# Fitting a minibinder to greasy patches with charged edges

How does a small protein cover exposed hydrocarbon while satisfying the polar groups around it? That is the problem posed by this site on a bacterial urea carboxylase-related aminomethyltransferase, where isoleucines and leucines lie among charged side chains and loop backbone. Our starting point is an acidic, 94-residue minibinder. Every structure and outcome here is computed, with no affinity measurement behind it.

Target sequence: MVQTVSTPMTTIDPSLILLDEKLPGGAYWHSVIQRGNTLRITDLEGSQGVSIVCYNADNAIERLNVADTSKIQFNAFLQKGKLLYSDMGRVLFSITEDTSGYHDLICGCSNAASNTAKYGEGDFNNSRNNFLKALGKRGLTRKDLMPNVNLFSRVAIAPNGDLKYVEGVEQPGSFVDLRAEMNVLVIVSNCPHVLYPSNEYKPKSIQLTVWKSPAPSEDDLCRTSCPEAIRAFQNTDALFAQV

Starting binder: GDDDDDEDEFEIVAEFLKKLIRKAGKDPEKMKKVIIEFYKDHFNLDEDDEELEELEEMVERYFEDFDENSENYPVMIFAFMQQLFWYFEDEFDS

Predicted structure:
Amino acid sequence: MVQTVSTPMTTIDPSLILLDEKLPGGAYWHSVIQRGNTLRITDLEGSQGVSIVCYNADNAIERLNVADTSKIQFNAFLQKGKLLYSDMGRVLFSITEDTSGYHDLICGCSNAASNTAKYGEGDFNNSRNNFLKALGKRGLTRKDLMPNVNLFSRVAIAPNGDLKYVEGVEQPGSFVDLRAEMNVLVIVSNCPHVLYPSNEYKPKSIQLTVWKSPAPSEDDLCRTSCPEAIRAFQNTDALFAQV
Amino acid sequence: GDDDDDEDEFEIVAEFLKKLIRKAGKDPEKMKKVIIEFYKDHFNLDEDDEELEELEEMVERYFEDFDENSENYPVMIFAFMQQLFWYFEDEFDS
């Protein structure tokens, strides 16, 4: 029986599941993940990437900052133990499990122009439009759109600055667990990565599972991994210290 | 509408990164100057524009603790330049 959150193949207790939804290729999803709950995103069939953005649900002026997320952690490759930082130096999500090891912070999202260049003329859902639709449903606007994380995607930068998609990350059944460290509005877009190495538009289904996850232990990797993480959690915990 | 005015932000910022590496190498002081010039030029910012002061402040703040000796520094710079592009594109997209 698995007793710790550090075990790589954590099985979710079905009695703790709050939501379990399949998201088709090209579709989008948005929800508020309450502080302390976890969102698992599973790449069921080895799709072509998954894009996410997130906001403090209680004050959407505070939002994901991919530049700070990479700079503060001295690493642009998200993995288990890393954090998604807000633009206010607080923690939106902890990555508590990750079977991929690679998530792209830099390439942004697809849009109508990039889809047309890659797939030709057609009605191909793109992540920019998906984000705008979700933002509109949340009372937010185009001015609230921000750079995103691309899950299950690896991008390399050559010394001359050339960008290259590195294949092999999109394995069927790969998943990432995002523990909410505040009430987080998350928007998920299941559209191909802008650099995905195929001219065929074939995003596949993913699974979205939200569950009541256990409180972190005193030695929680995400909370204690480095001085920067400790400070970010002090700032985040202070937001919720008042009764 | 807004879809008709979409730029390929990825390609624009990717080209900026290649030019930045060529012009500044690993020199953080040169990097700051070159980044400011790219975005000043791209968004047609005047010397008196409030947005130019904001751009300069954002760039200075980003580089305060920047480690140019990190083996991943191009990825970190790209992420910053992408965030910067989206910030100013949103302010000037009309």

In the starting model, the binder's helix 5 lies across the site, from the target's I106 and I157 to its K143, with helices 2 and 4 also making contact. Each candidate applies one or two swaps to the incumbent, the best design so far, and is judged against it.

## K18->N

Swapping K18->N in helix 2 is predicted to weaken binding. The lysine rests against the target's G161 and forms a salt bridge with its D162. Asparagine is shorter and neutral, and the candidate has no reliable docked arrangement, suggesting that this charge pair helps position the binder.

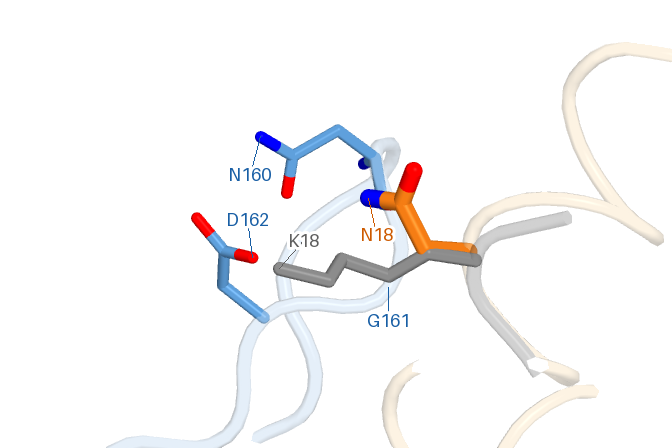
K18->N near the target's N160, G161 and D162, with the old side chain gray, the new one orange and target residues blue. The close-ups each come from a single predicted structure, whose polar contacts are dashed; the discussion ignores those that don't recur across predictions.

## E64->D

E64->D, in helix 4, scores about level with the incumbent. The swap shortens the side chain and keeps its charge, and neither acid makes lasting contact with the target.

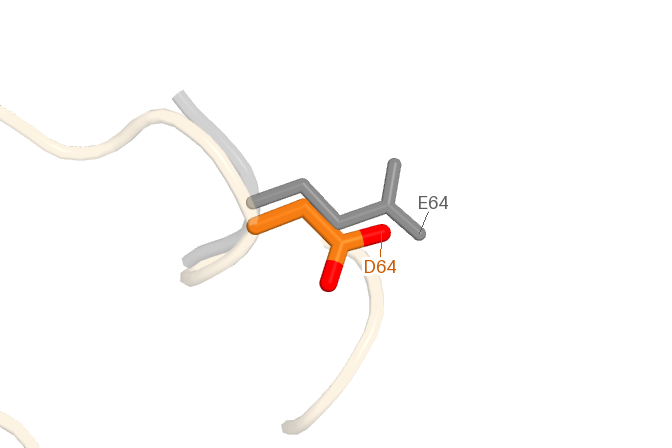
E64->D, with no target residue close enough to draw.

## D6->N

With D6->N in helix 1, predicted binding is essentially unchanged. The aspartate only grazes the target's N111 and R128, so little appears to be lost when the neutral amide makes no steady contact.

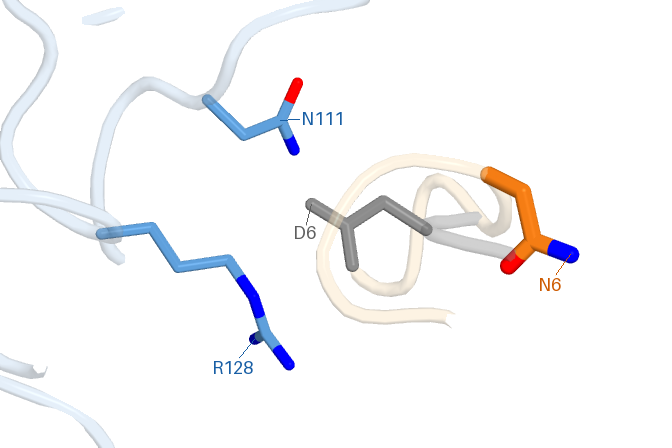
D6->N beside the target's N111 and R128.

## Y62->I and F78->K

Together, Y62->I and F78->K are predicted to destabilize the complex. In helix 4, Y62 lies against the target's K71 and shares a backbone hydrogen bond with it. In helix 5, F78 covers the target's I106 and L163. With both replaced, no dependable binding geometry emerges. Burying a lysine among hydrocarbons is probably costly, but losing the tyrosine could matter too, and we cannot divide the blame.

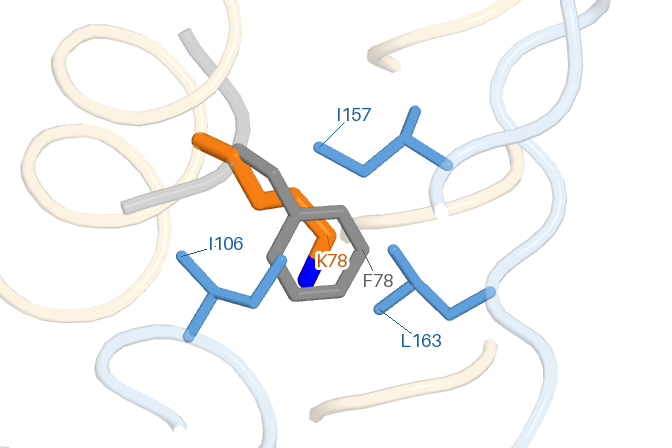
F78->K among the target's I106, I157 and L163.

## E7->N

E7->N, in the loop after helix 1, performs much like the incumbent in silico. A backbone hydrogen bond to the target's N111 gives way to simple packing on that residue, while the binder's Q83 loses touch with the target's P147. Neither change appears decisive.

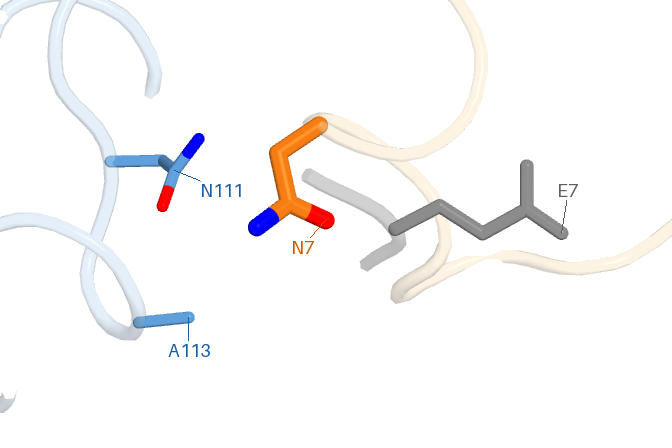
E7->N beside the target's N111 and A113.

## D8->H and F80->M

The pair D8->H and F80->M leaves predicted stability about where it was. Loop residue D8 brushes the target's N111 and S114, and F80 in helix 5 sits on its A67; neither replacement holds a contact. The binder's E7 gains packing on the target's N111, but binder residues Y62 and D93 lose, respectively, packing on K71 and a salt bridge to R142. The F80 ring seems dispensable in this combination.

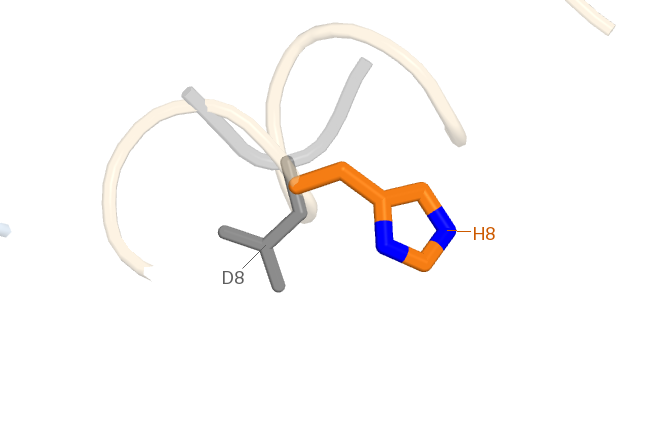
D8->H, with the old binder overlaid on the new pose and no target residue near enough to draw.

## D2->V

D2->V, at the start of helix 1, makes no appreciable difference to predicted binding. Neither side chain settles on the target. The neighboring D3 picks up a salt bridge to the target's R142, without evident benefit.

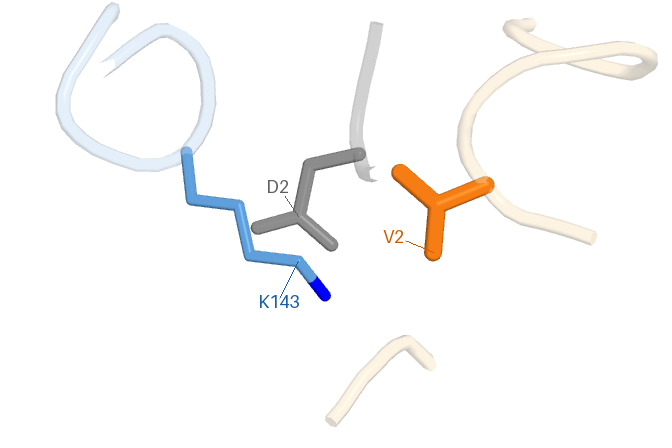
D2->V near the target's K143, with the old binder overlaid on the new pose.

## D6->L and D93->N

Combining D6->L with D93->N scores on a par with the incumbent. The leucine leans on the target's R128, which the aspartate only skimmed, and the binder's D3 and E7 gain contacts with the target's R128 and N111. In the C-terminal loop, neutralizing D93 trades the salt bridge to the target's R142 for a glancing touch on K143. Gains and losses may cancel, or all may be small. We still hold the starting design.

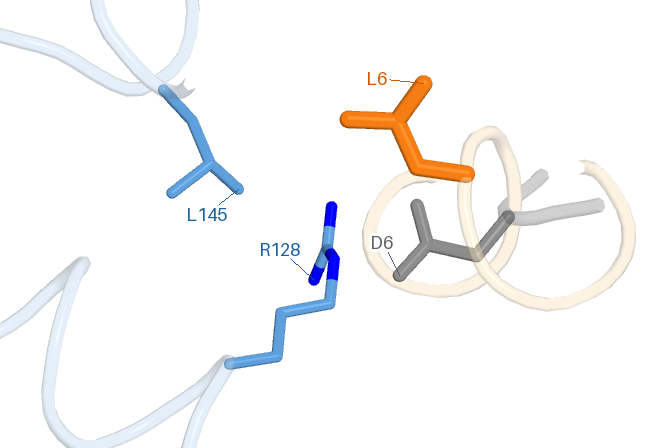
D6->L near the target's R128 and L145, with the old binder overlaid on the new pose.

## D90->N

D90->N, late in helix 5, is predicted to strengthen binding greatly, and it becomes the incumbent. Both side chains rest against the target's K143. The new contacts arise elsewhere: the binder's W86 hydrogen-bonds to the backbone of the target's L145, and the binder's M76 meets the target's K71.

Why would removing an acid beside a lysine help? The aspartate makes no salt bridge here, so it may pay for shedding water and get little back. Asparagine has nearly the same shape, carries no charge and can donate hydrogen bonds, which plausibly lets the helix settle against this loop.

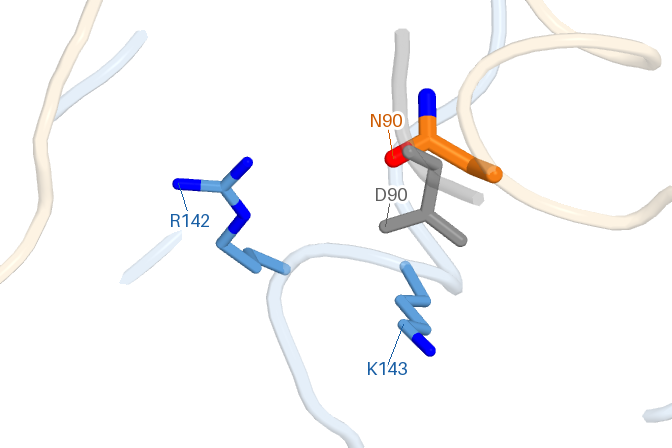
D90->N beside the target's R142 and K143.

## A79->Q

A79->Q, in the middle of helix 5, underperforms the new incumbent in silico. The alanine lightly touches the target's V66, A67, S70, L105 and I106. Glutamine packs on A67 and L105 and hydrogen-bonds to S70 and the L105 backbone.

However, the binder's R61 and M76 lose their hold on the target's K71, with M76 shifting to the target's F74 and N75. The binder's Q83 also loses its hydrogen bond to the target's V66 backbone. The larger side chain probably makes its own contacts by displacing its neighbors.

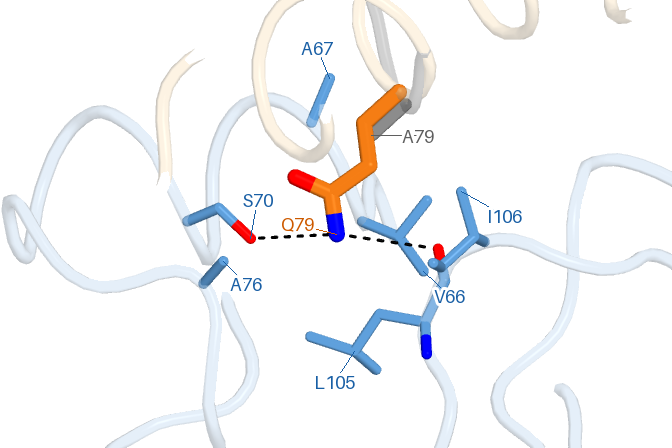
A79->Q among the target's V66, A67, S70, A76, L105 and I106.

## F63->Q

F63->Q, in helix 4, scores below the incumbent. The phenylalanine makes only marginal contact with the target's K71, glutamine makes no lasting one, and the binder's D93 even gains a salt bridge to the target's K143. These contacts do not explain the decline; perhaps the ring supports the binder's own fold.

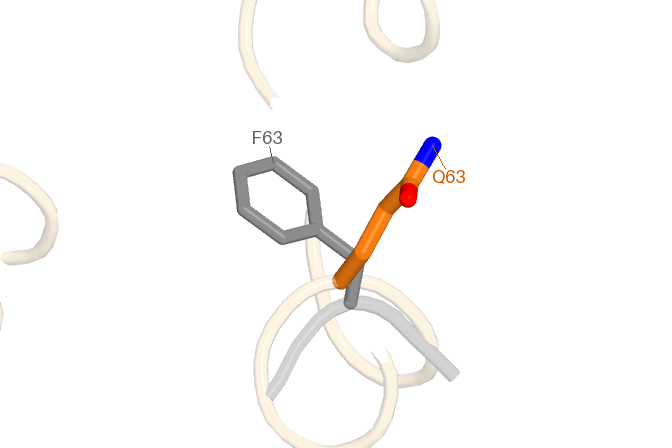
F63->Q, with no target residue within drawing range.

## N72->Q

N72->Q, at the start of helix 5, is predicted to stabilize the complex and is carried forward. Asparagine packs only on the target's A76. Glutamine lies against the target's N75 and F77, hydrogen-bonding to N75 and the A76 backbone. One extra methylene seems to bring the same amide within reach of its partners, at no cost to contacts elsewhere.

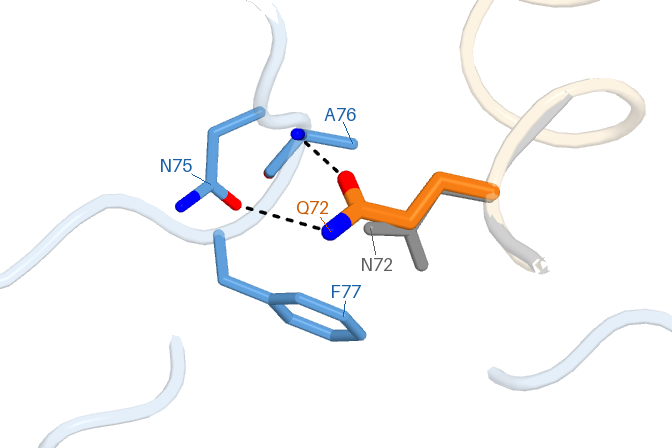
N72->Q beside the target's N75, A76 and F77.

## D4->I

D4->I, in helix 1, neither raises nor lowers predicted binding noticeably, and the incumbent stays. Neither residue engages the target steadily, so the added hydrocarbon has nothing to cover. The binder's F10 loses its packing on the target's L195, apparently at little cost.

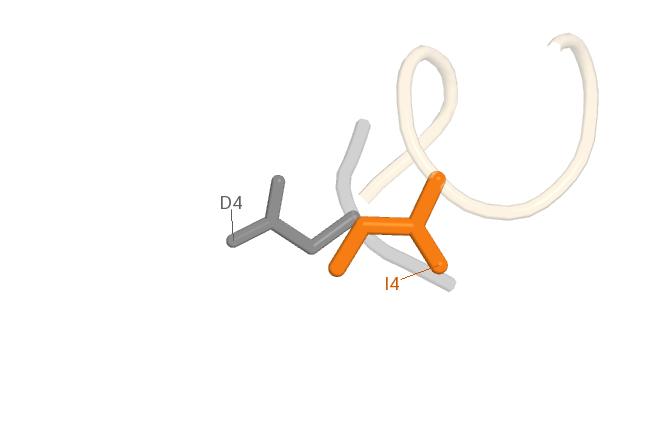
D4->I, with no target residue close enough to show.

## V75->Y and F78->A

The double swap V75->Y and F78->A outperforms the incumbent in silico and replaces it. The positions are about one turn apart on helix 5. Tyrosine keeps valine's contacts with the target's A76, I106 and I157, extends to F77 and A156, and hydrogen-bonds to the I157 backbone. Alanine retains I106 but gives up phenylalanine's contacts with I157 and L163.

Farther away, the binder's D8 engages the target's N111, A113 and S114, while binder residues D6, L17 and M76 lose contacts with R128, I157 and K71, respectively. Shrinking one side chain may make room for the other, though neither swap is tested alone. Unlike the earlier lysine at position 78, alanine brings no charge to this greasy patch.

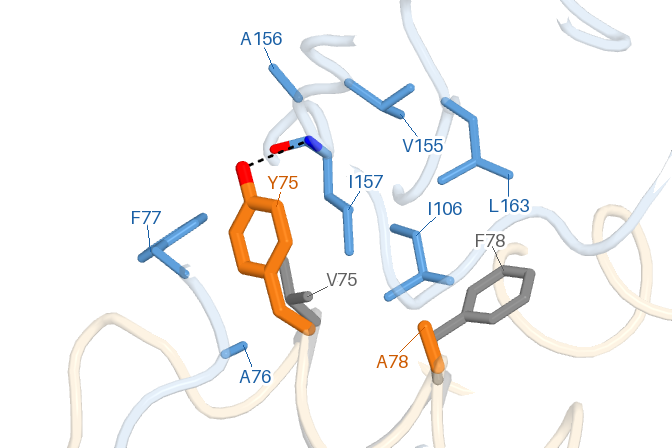
V75->Y and F78->A among the target's A76, F77, I106, V155, A156, I157 and L163.

## E91->M

E91->M, near the end of helix 5, scores roughly even with the incumbent and is not kept. Glutamate just skirts the target's K143 and methionine finds no stable partner, so this position seems peripheral.

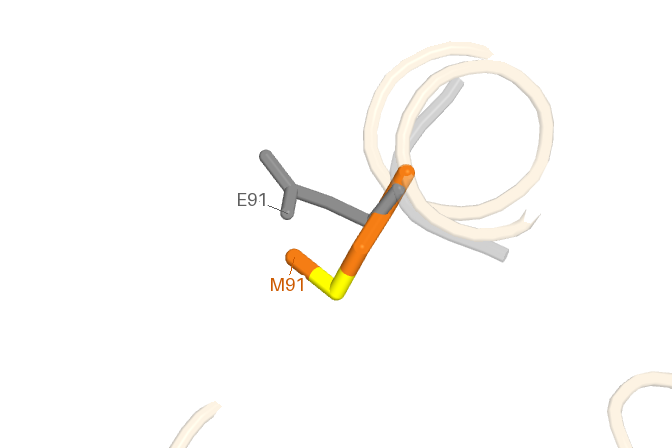
E91->M, with no target residue near enough to appear.

## What this target asks of a binder

The best design carries D90->N, N72->Q, V75->Y and F78->A, all in helix 5. It scores far above the start, and its interface is modelled with confidence.

Final binder: GDDDDDEDEFEIVAEFLKKLIRKAGKDPEKMKKVIIEFYKDHFNLDEDDEELEELEEMVERYFEDFDENSEQYPYMIAAFMQQLFWYFENEFDS

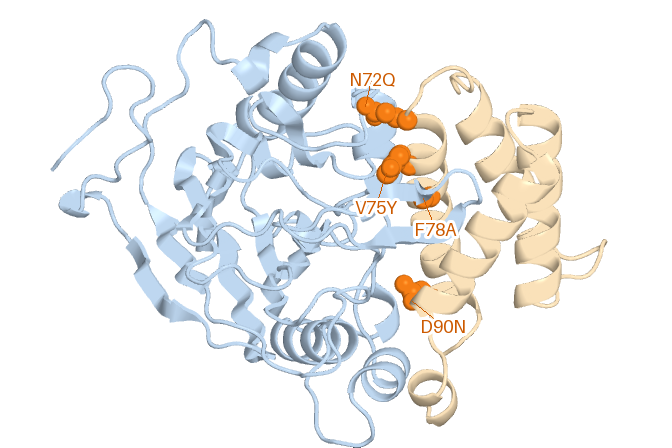
The final complex, with the target pale blue, the binder pale orange and the side chains that differ from the start as orange spheres.

The predictions favor a helix with a hydrophobic middle and neutral amides toward each end. Binder position 72 suits glutamine, long enough to reach the target's N75 and A76 backbone. Position 90 suits asparagine, which in the final model hydrogen-bonds to the backbone of the target's K143 and L145. Between them, the models favor tyrosine at 75 paired with alanine at 78 over the target's I106 and I157, and a small residue at 79.

Beyond that helix, they favor keeping the binder's K18 opposite the target's D162 and a phenylalanine at 63. The binder's F10, M76, Q82, Q83 and W86 also carry the modelled interface, though no swap tests them.

The predictions argue against an acid at 90, extra bulk at 79, and lysine at 78 combined with loss of Y62. Swaps in the acidic N-terminal stretch offer little. Above all, new contacts seem to pay only when the surrounding interface can accommodate them.